The nanobody in this run covered a patch of a bacterial HNH domain-containing protein made up of a short N-terminal helix and the loops around it. The patch mixed exposed hydrophobic side chains with charged ones. All structures and binding effects described here came from computation, and none was measured.

Target sequence: MAWVFLRSDPIDGLDPNEWRRDLCGATIRRSEHGNTESKHGWEIDHVQPVAFGGGDELENLQPLQWENNRAKGNGLLRCAVRS

Starting nanobody: QVQLQESGGGLVQAGGSLRLSCTASGRLSSNAILGWFRQAPGKDREFVAAIVWGDGVTDNAGSVKGRFTISRDNAKNTVYLQMNSLKPEDTAVYYCAALNSDSGNPLDVTLYWGQGTQVTVSS

The predicted pose of the binder on its target:
Amino acid sequence: MAWVFLRSDPIDGLDPNEWRRDLCGATIRRSEHGNTESKHGWEIDHVQPVAFGGGDELENLQPLQWENNRAKGNGLLRCAVRS
Amino acid sequence: QVQLQESGGGLVQAGGSLRLSCTASGRLSSNAILGWFRQAPGKDREFVAAIVWGDGVTDNAGSVKGRFTISRDNAKNTVYLQMNSLKPEDTAVYYCAALNSDSGNPLDVTLYWGQGTQVTVSS
């Protein structure tokens, strides 16, 4: 989902269409969506978790580096990776 | 609050071009995302193209890649969709959309919609 990746912060000196930083400060790469074998792989996260009534609307979706997403689970964001 | 006004729709022959405009009223944050969705009769609304307001990064749906170009003019609070090599299957109502933080908090965003503009591509 293109809009989700673009919600993250750009990185000075890197192509903002390919490289961004998730909420934790971890570097993520657009082309590595879903790649859990890369330190730059990322997944779609519900800002308000589904377990607490969050939905799939664009307002509630953000990109997270995959280890940070797994650390969060259905709980609070717990940043495992920063880069 | 953001209000969106589309213009530029119409009837065009296959292979032709149109340029859609969408002017926003209200404040757009630098991380706002503006773009276009379309809905053909009897189909779900689908993504067409998006642009990040502040940095100008764009993305297009695969079905329009290479034919449609989204751009912006920050001074006019306006985004554009240049549609080239139009096909009958591009016929739809085109909606401008904006995902904007009215508060400035990037996790607290609202999705705003325009009223839509009809694009009809005849064979």

Residues are numbered sequentially along each chain, without an antibody numbering scheme. In the starting model, the target's helix residue W3 lay against binder residues I33, F37, F47, A50 and L99. CDR2 reached the target's L6, P16 and N17 and formed salt bridges with its R20 and R30, while CDR3 met its R7, L23 and E59. Each step was made on the baseline, meaning the best design up to that point.

## Step 1: I33Y, L99T and P106A

Binder I33 in CDR1 rested on the target's W3, L6 and R7. In CDR3, L99 touched target W3, R7 and E59, and P106 made a backbone hydrogen bond to R7. Changing all three brought a predicted loss, and the baseline stayed. The variant could not be placed reliably on the target. Disturbing several neighbours of R7 at once may have been too much, but no single change could be blamed.

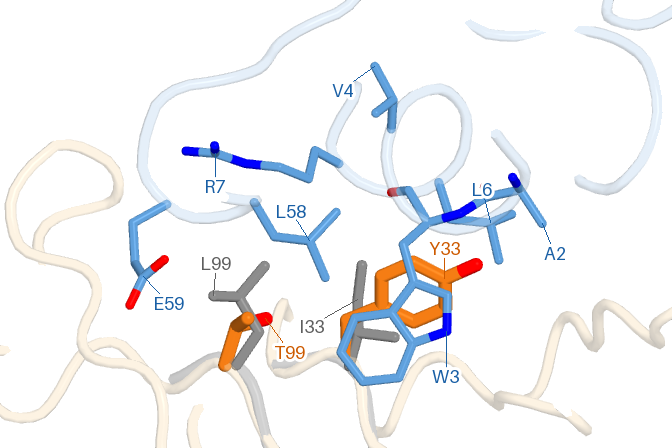
I33Y and L99T, laid onto the earlier design's pose near target W3, L6, R7 and E59, with old side chains gray, new ones orange and target residues blue. The close-ups each come from a single predicted structure, whose polar contacts are dashed; the discussion ignores those that don't recur across predictions.

## Step 2: N31R

N31 in the binder's CDR1 had no consistent contact with the target. Arginine here gave a predicted gain and entered the baseline. R31 formed a salt bridge with the target's D9, probably because its long, positive side chain could reach an acidic group that the short, neutral asparagine had left unused.

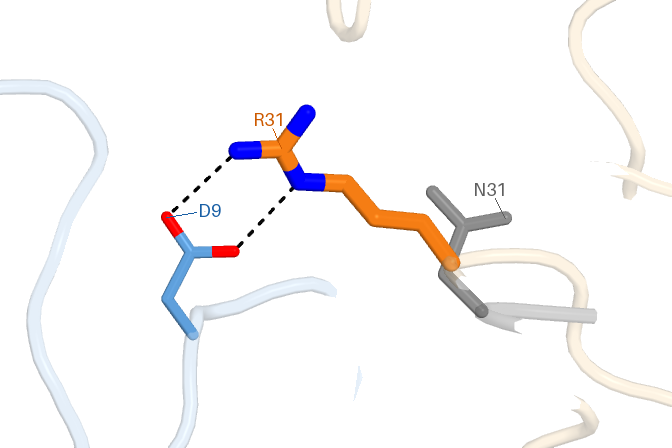
N31R beside target D9.

## Step 3: R31N, V52I and D102L

This step reverted binder R31, the partner of target D9, and enlarged V52 in CDR2, which lay against target L6. It also replaced D102 in CDR3, which had no regular partner. A large predicted loss followed, and the variant was dropped. It had no dependable pose. Giving up the salt bridge likely contributed, though the other changes may have added to the cost.

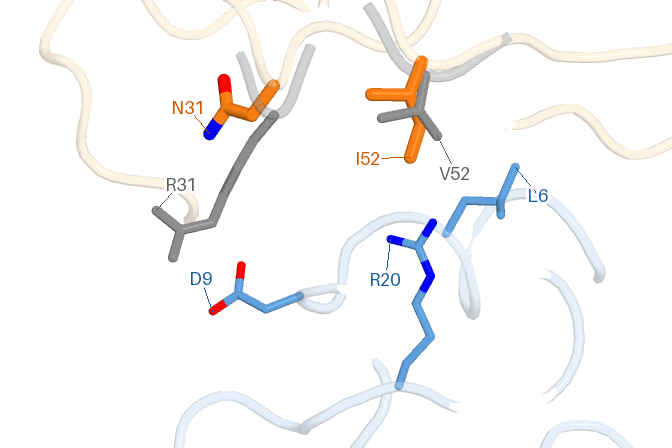
V52I and R31N with target L6, D9 and R20.

## Step 4: L107G

L107 in the binder's CDR3 sat against the target's L23 and V47. Removing its side chain led to a predicted loss, so leucine stayed. The binding position became uncertain. Glycine offers nothing to cover those hydrophobic residues, and it may also have loosened the loop.

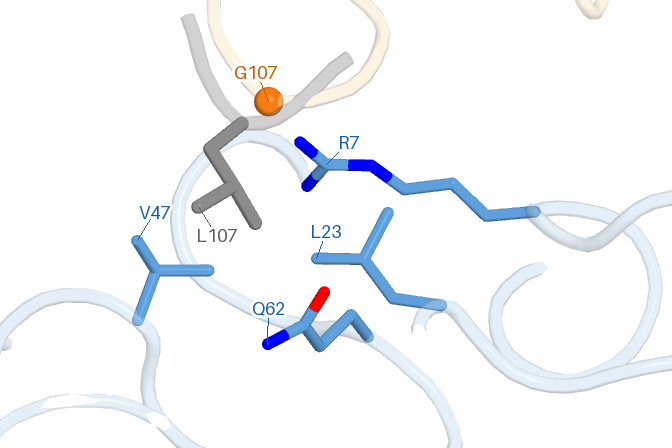
L107G near target R7, L23, V47 and Q62.

## Step 5: I33T, V57Y and L99Y

Binder I33 touched target W3, L6 and R7, V57 in CDR2 touched P16 and N17, and L99 touched W3, R7, L58 and E59. The combination was set aside after a large predicted loss. No trustworthy pose emerged. A smaller, more polar residue on the helix and bulky rings elsewhere could each have spoiled the fit, and this step did not separate them.

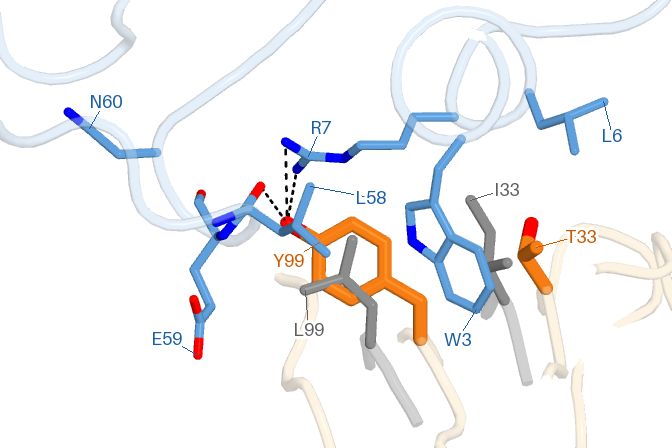
L99Y and I33T among target W3, L6, R7, L58 and E59.

## Step 6: L111Y

L111 in the binder's CDR3 leaned on the target's L58 and E59 and made a backbone hydrogen bond to E59. Tyrosine caused a large predicted loss and was not kept. With no reliable pose to inspect, one plausible reading was that the rigid ring did not fit where leucine had met the target's loop.

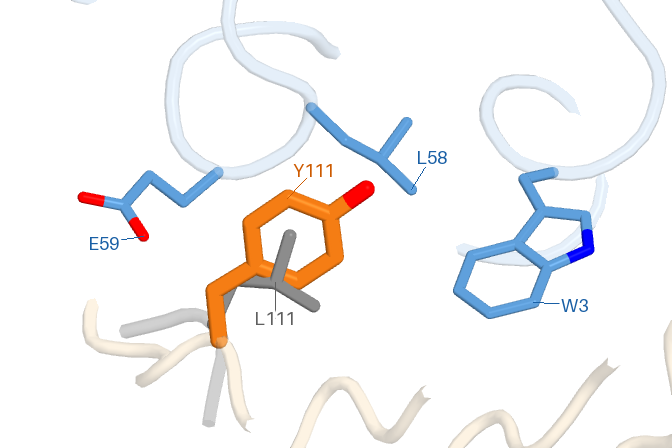
L111Y with target W3, L58 and E59.

## Step 7: V57Q

Binder V57 rested on the target's P16 and N17. With glutamine, predicted binding was essentially unchanged, and the baseline kept valine. Q57 held those contacts, reached target L6, and hydrogen-bonded to N17, including its backbone. Meanwhile binder L99 lost touch with target R7. The new bonds may have done little more than replace bonds to water, a common limit on polar contacts.

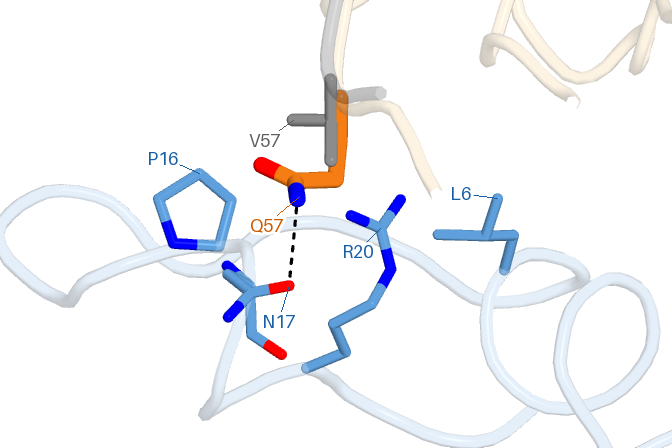
V57Q near target L6, P16, N17 and R20.

## Step 8: V52H

V52 in the binder's CDR2 lay against the target's L6. Histidine produced a predicted gain and was carried forward. H52 hydrogen-bonded to target R20, which also paired with binder D55.

The wider interface shifted too. Binder F37 met target L58, V57 met L6, and T58 gained a backbone hydrogen bond to R30. Binder L99 left target W3 and R7, and L111 lost its backbone bond to E59. An uncharged histidine can accept a hydrogen bond from arginine, which valine's side chain cannot, so the benefit probably came from that bond, the reseating, or both.

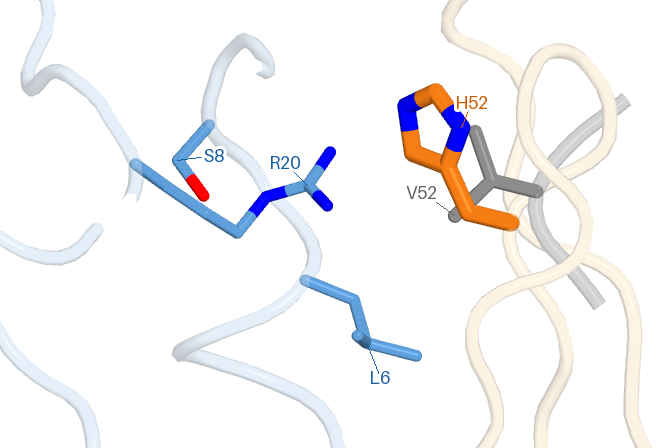
V52H with target L6, S8 and R20.

## Step 9: I33W, L34W and D55K

In CDR1, binder I33 covered target W3, L6 and R7, while L34 only grazed W3. D55 in CDR2 held a salt bridge with target R20. The result was a large predicted loss, leaving the baseline as it was. The variant found no settled position. The tryptophans may have crowded the helix, and lysine may have been repelled by R20, but their effects could not be told apart.

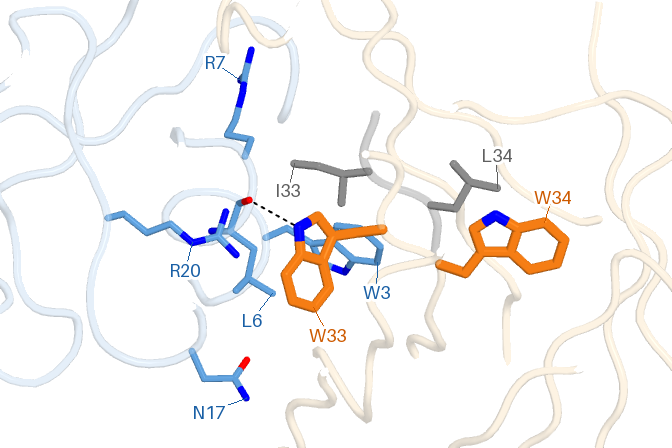
I33W and L34W near target W3, L6 and R7.

## Step 10: I51V

I51 in the binder's CDR2 made only glancing contact with target L6. Shortening it to valine was neutral in the prediction, and isoleucine remained. V51 brushed L6 in the same way, suggesting that the missing carbon had done little at the interface.

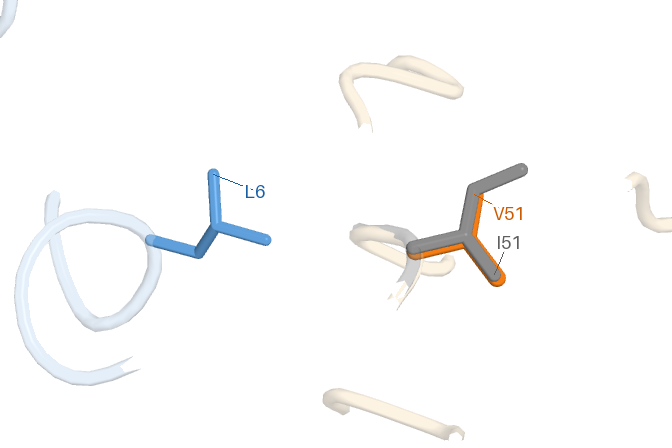
I51V beside target L6.

## Step 11: G35Y, L99I and L107D

Binder G35 in CDR1 was just within reach of target W3, L99 touched E59, and L107 covered L23 and V47. Together the changes gave a large predicted loss, and none was retained.

Y35 pressed against target W3 and L58, and I99 touched R7, L58 and E59, but D107 merely skimmed L23. Binder I33 also lost target W3, H52 lost its hydrogen bond to R20, and P106 lost its backbone bond to R7. The tyrosine may have displaced established contacts, while aspartate probably suited the hydrophobic patch poorly. Neither effect was isolated.

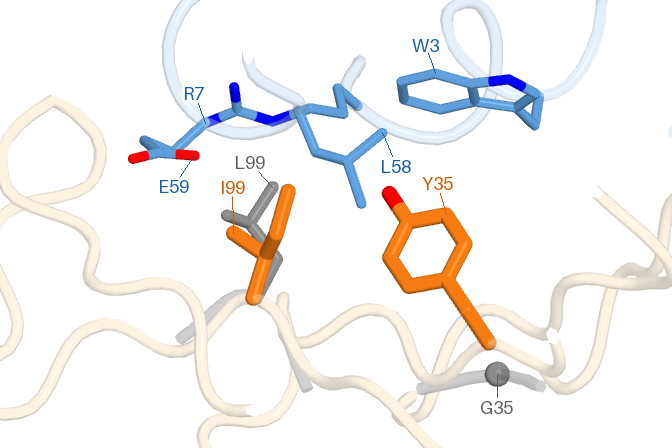
L99I and G35Y with target W3, R7, L58 and E59.

## Step 12: L107F

Binder L107 spanned the target's L23 and V47. Phenylalanine registered a predicted loss, so the baseline held. F107 touched L23 but not V47, and binder V109 lost contact with target R7. Taken with the glycine and aspartate variants, this suggested that the site favored leucine's branched shape as well as its hydrophobicity.

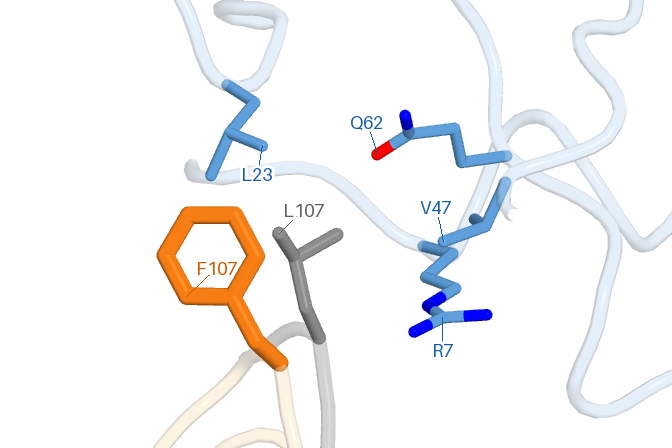
L107F near target R7, L23, V47 and Q62.

## Step 13: V109R

V109 in the binder's CDR3 lay against the target's R7 and E59. Arginine was discarded after a large predicted loss. R109 made no salt bridge with E59 and instead sat against R7, so repulsion between the positive charges was the likely cause.

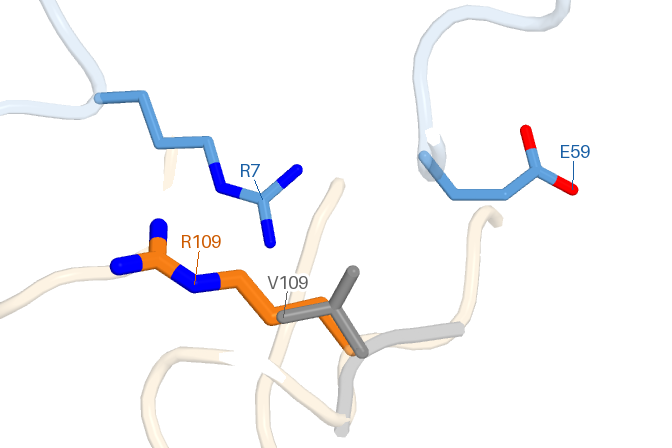
V109R with target R7 and E59.

## Step 14: L34T

L34 in the binder's CDR1 had only a marginal contact with target W3. Threonine made no appreciable predicted difference and was not adopted. T34 had no lasting contact with the target, which suggested that the original touch mattered little.

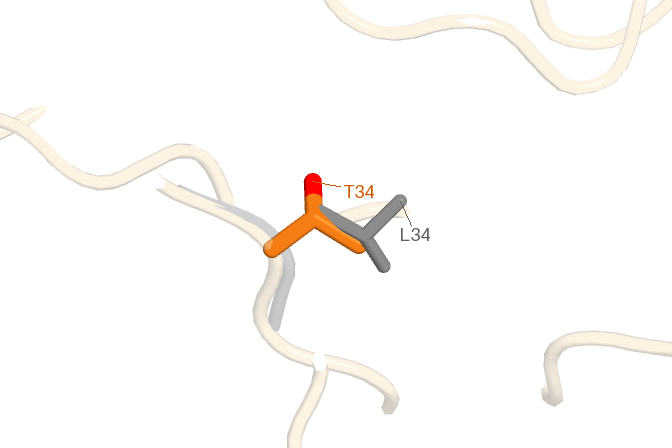
L34T, with no target residue close enough to be drawn.

## Step 15: L99Y

In this baseline, binder L99 in CDR3 touched the target's E59. Tyrosine alone brought a large predicted loss, and leucine was retained. The complex could not be modelled with confidence, perhaps because the ring needed more room than the site allowed. This change might also have been enough to explain step 5, although that baseline differed.

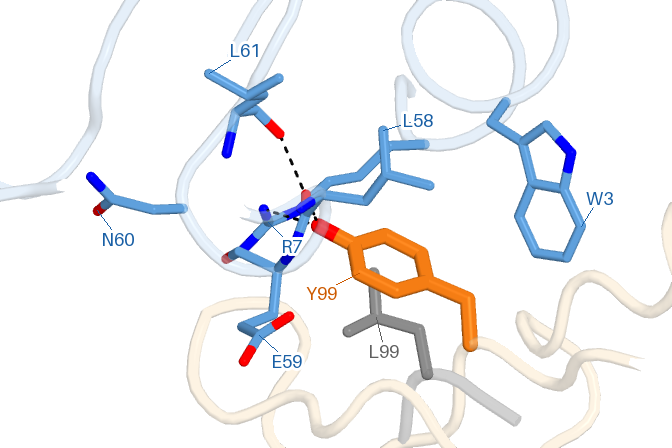
L99Y among target W3, R7, L58 and E59.

## Step 16: D59V, N100Q and P106M

D59 in the binder's CDR2 touched target A2 and formed a salt bridge with R30. In CDR3, N100 had no stable partner, while P106 touched target L23 and made a backbone hydrogen bond to R7. This set yielded a predicted gain and became the baseline.

V59 gave up the salt bridge and nestled against target A2, W3 and L6. Q100 still had no stable partner, and M106 kept the backbone bond but not the L23 contact. Better hydrophobic cover of the helix was a plausible reason, though no change was tested alone.

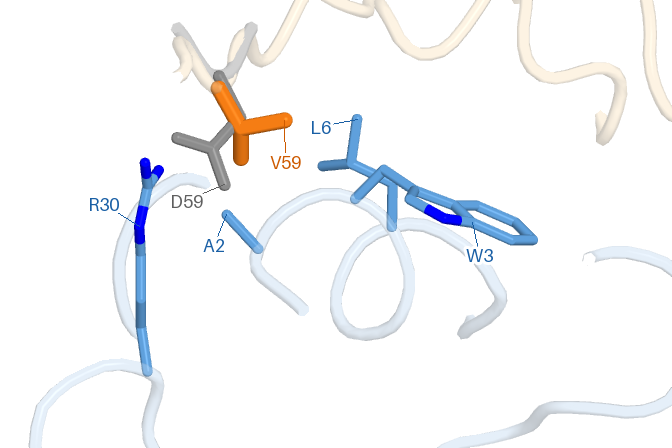
D59V with target A2, W3, L6 and R30.

## What the predictions favored

The best design carried N31R, V52H, D59V, N100Q and P106M. It showed a large predicted gain over the start, with moderate confidence in its modelled interface.

Final nanobody: QVQLQESGGGLVQAGGSLRLSCTASGRLSSRAILGWFRQAPGKDREFVAAIHWGDGVTVNAGSVKGRFTISRDNAKNTVYLQMNSLKPEDTAVYYCAALQSDSGNMLDVTLYWGQGTQVTVSS

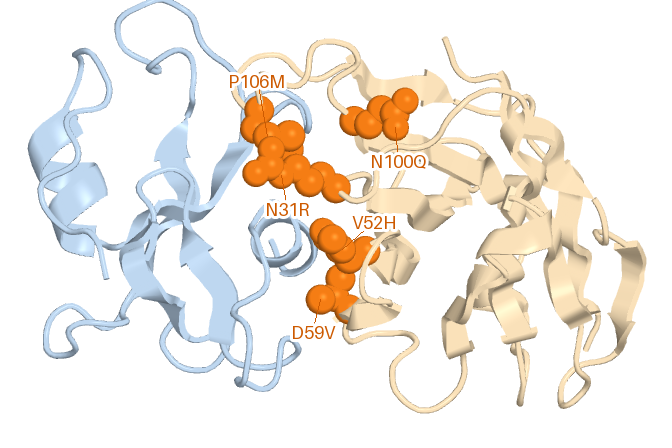
The whole final complex, with the target pale blue, the binder pale orange and side chains that differ from the start as orange spheres.

The predictions favored hydrophobic cover for the target's A2, W3 and L6, supplied by binder I33, F47, A50, V57 and V59. Every variant that replaced I33 showed a predicted loss, though all carried other changes. In CDR3, leucine was preferred at 107 against target L23 and V47, at 99 against E59, and at 111 against L58 and E59. Valine at 109 suited the space by target R7 and E59.

Around that core, the models favored arginine at binder 31 for target D9, and histidine at 52 alongside aspartate at 55 for target R20. Backbone hydrogen bonds ran from binder 58 to target R30 and from 106 to R7, while the salt bridge to R30 appeared dispensable. Extra hydrogen bonds at 57 and smaller residues at 34 or 51 offered no predicted benefit. The predictions argued against aromatic rings at 99, 107 and 111, against stripping the side chain from 107, and against a positive charge at 109 beside the target's R7.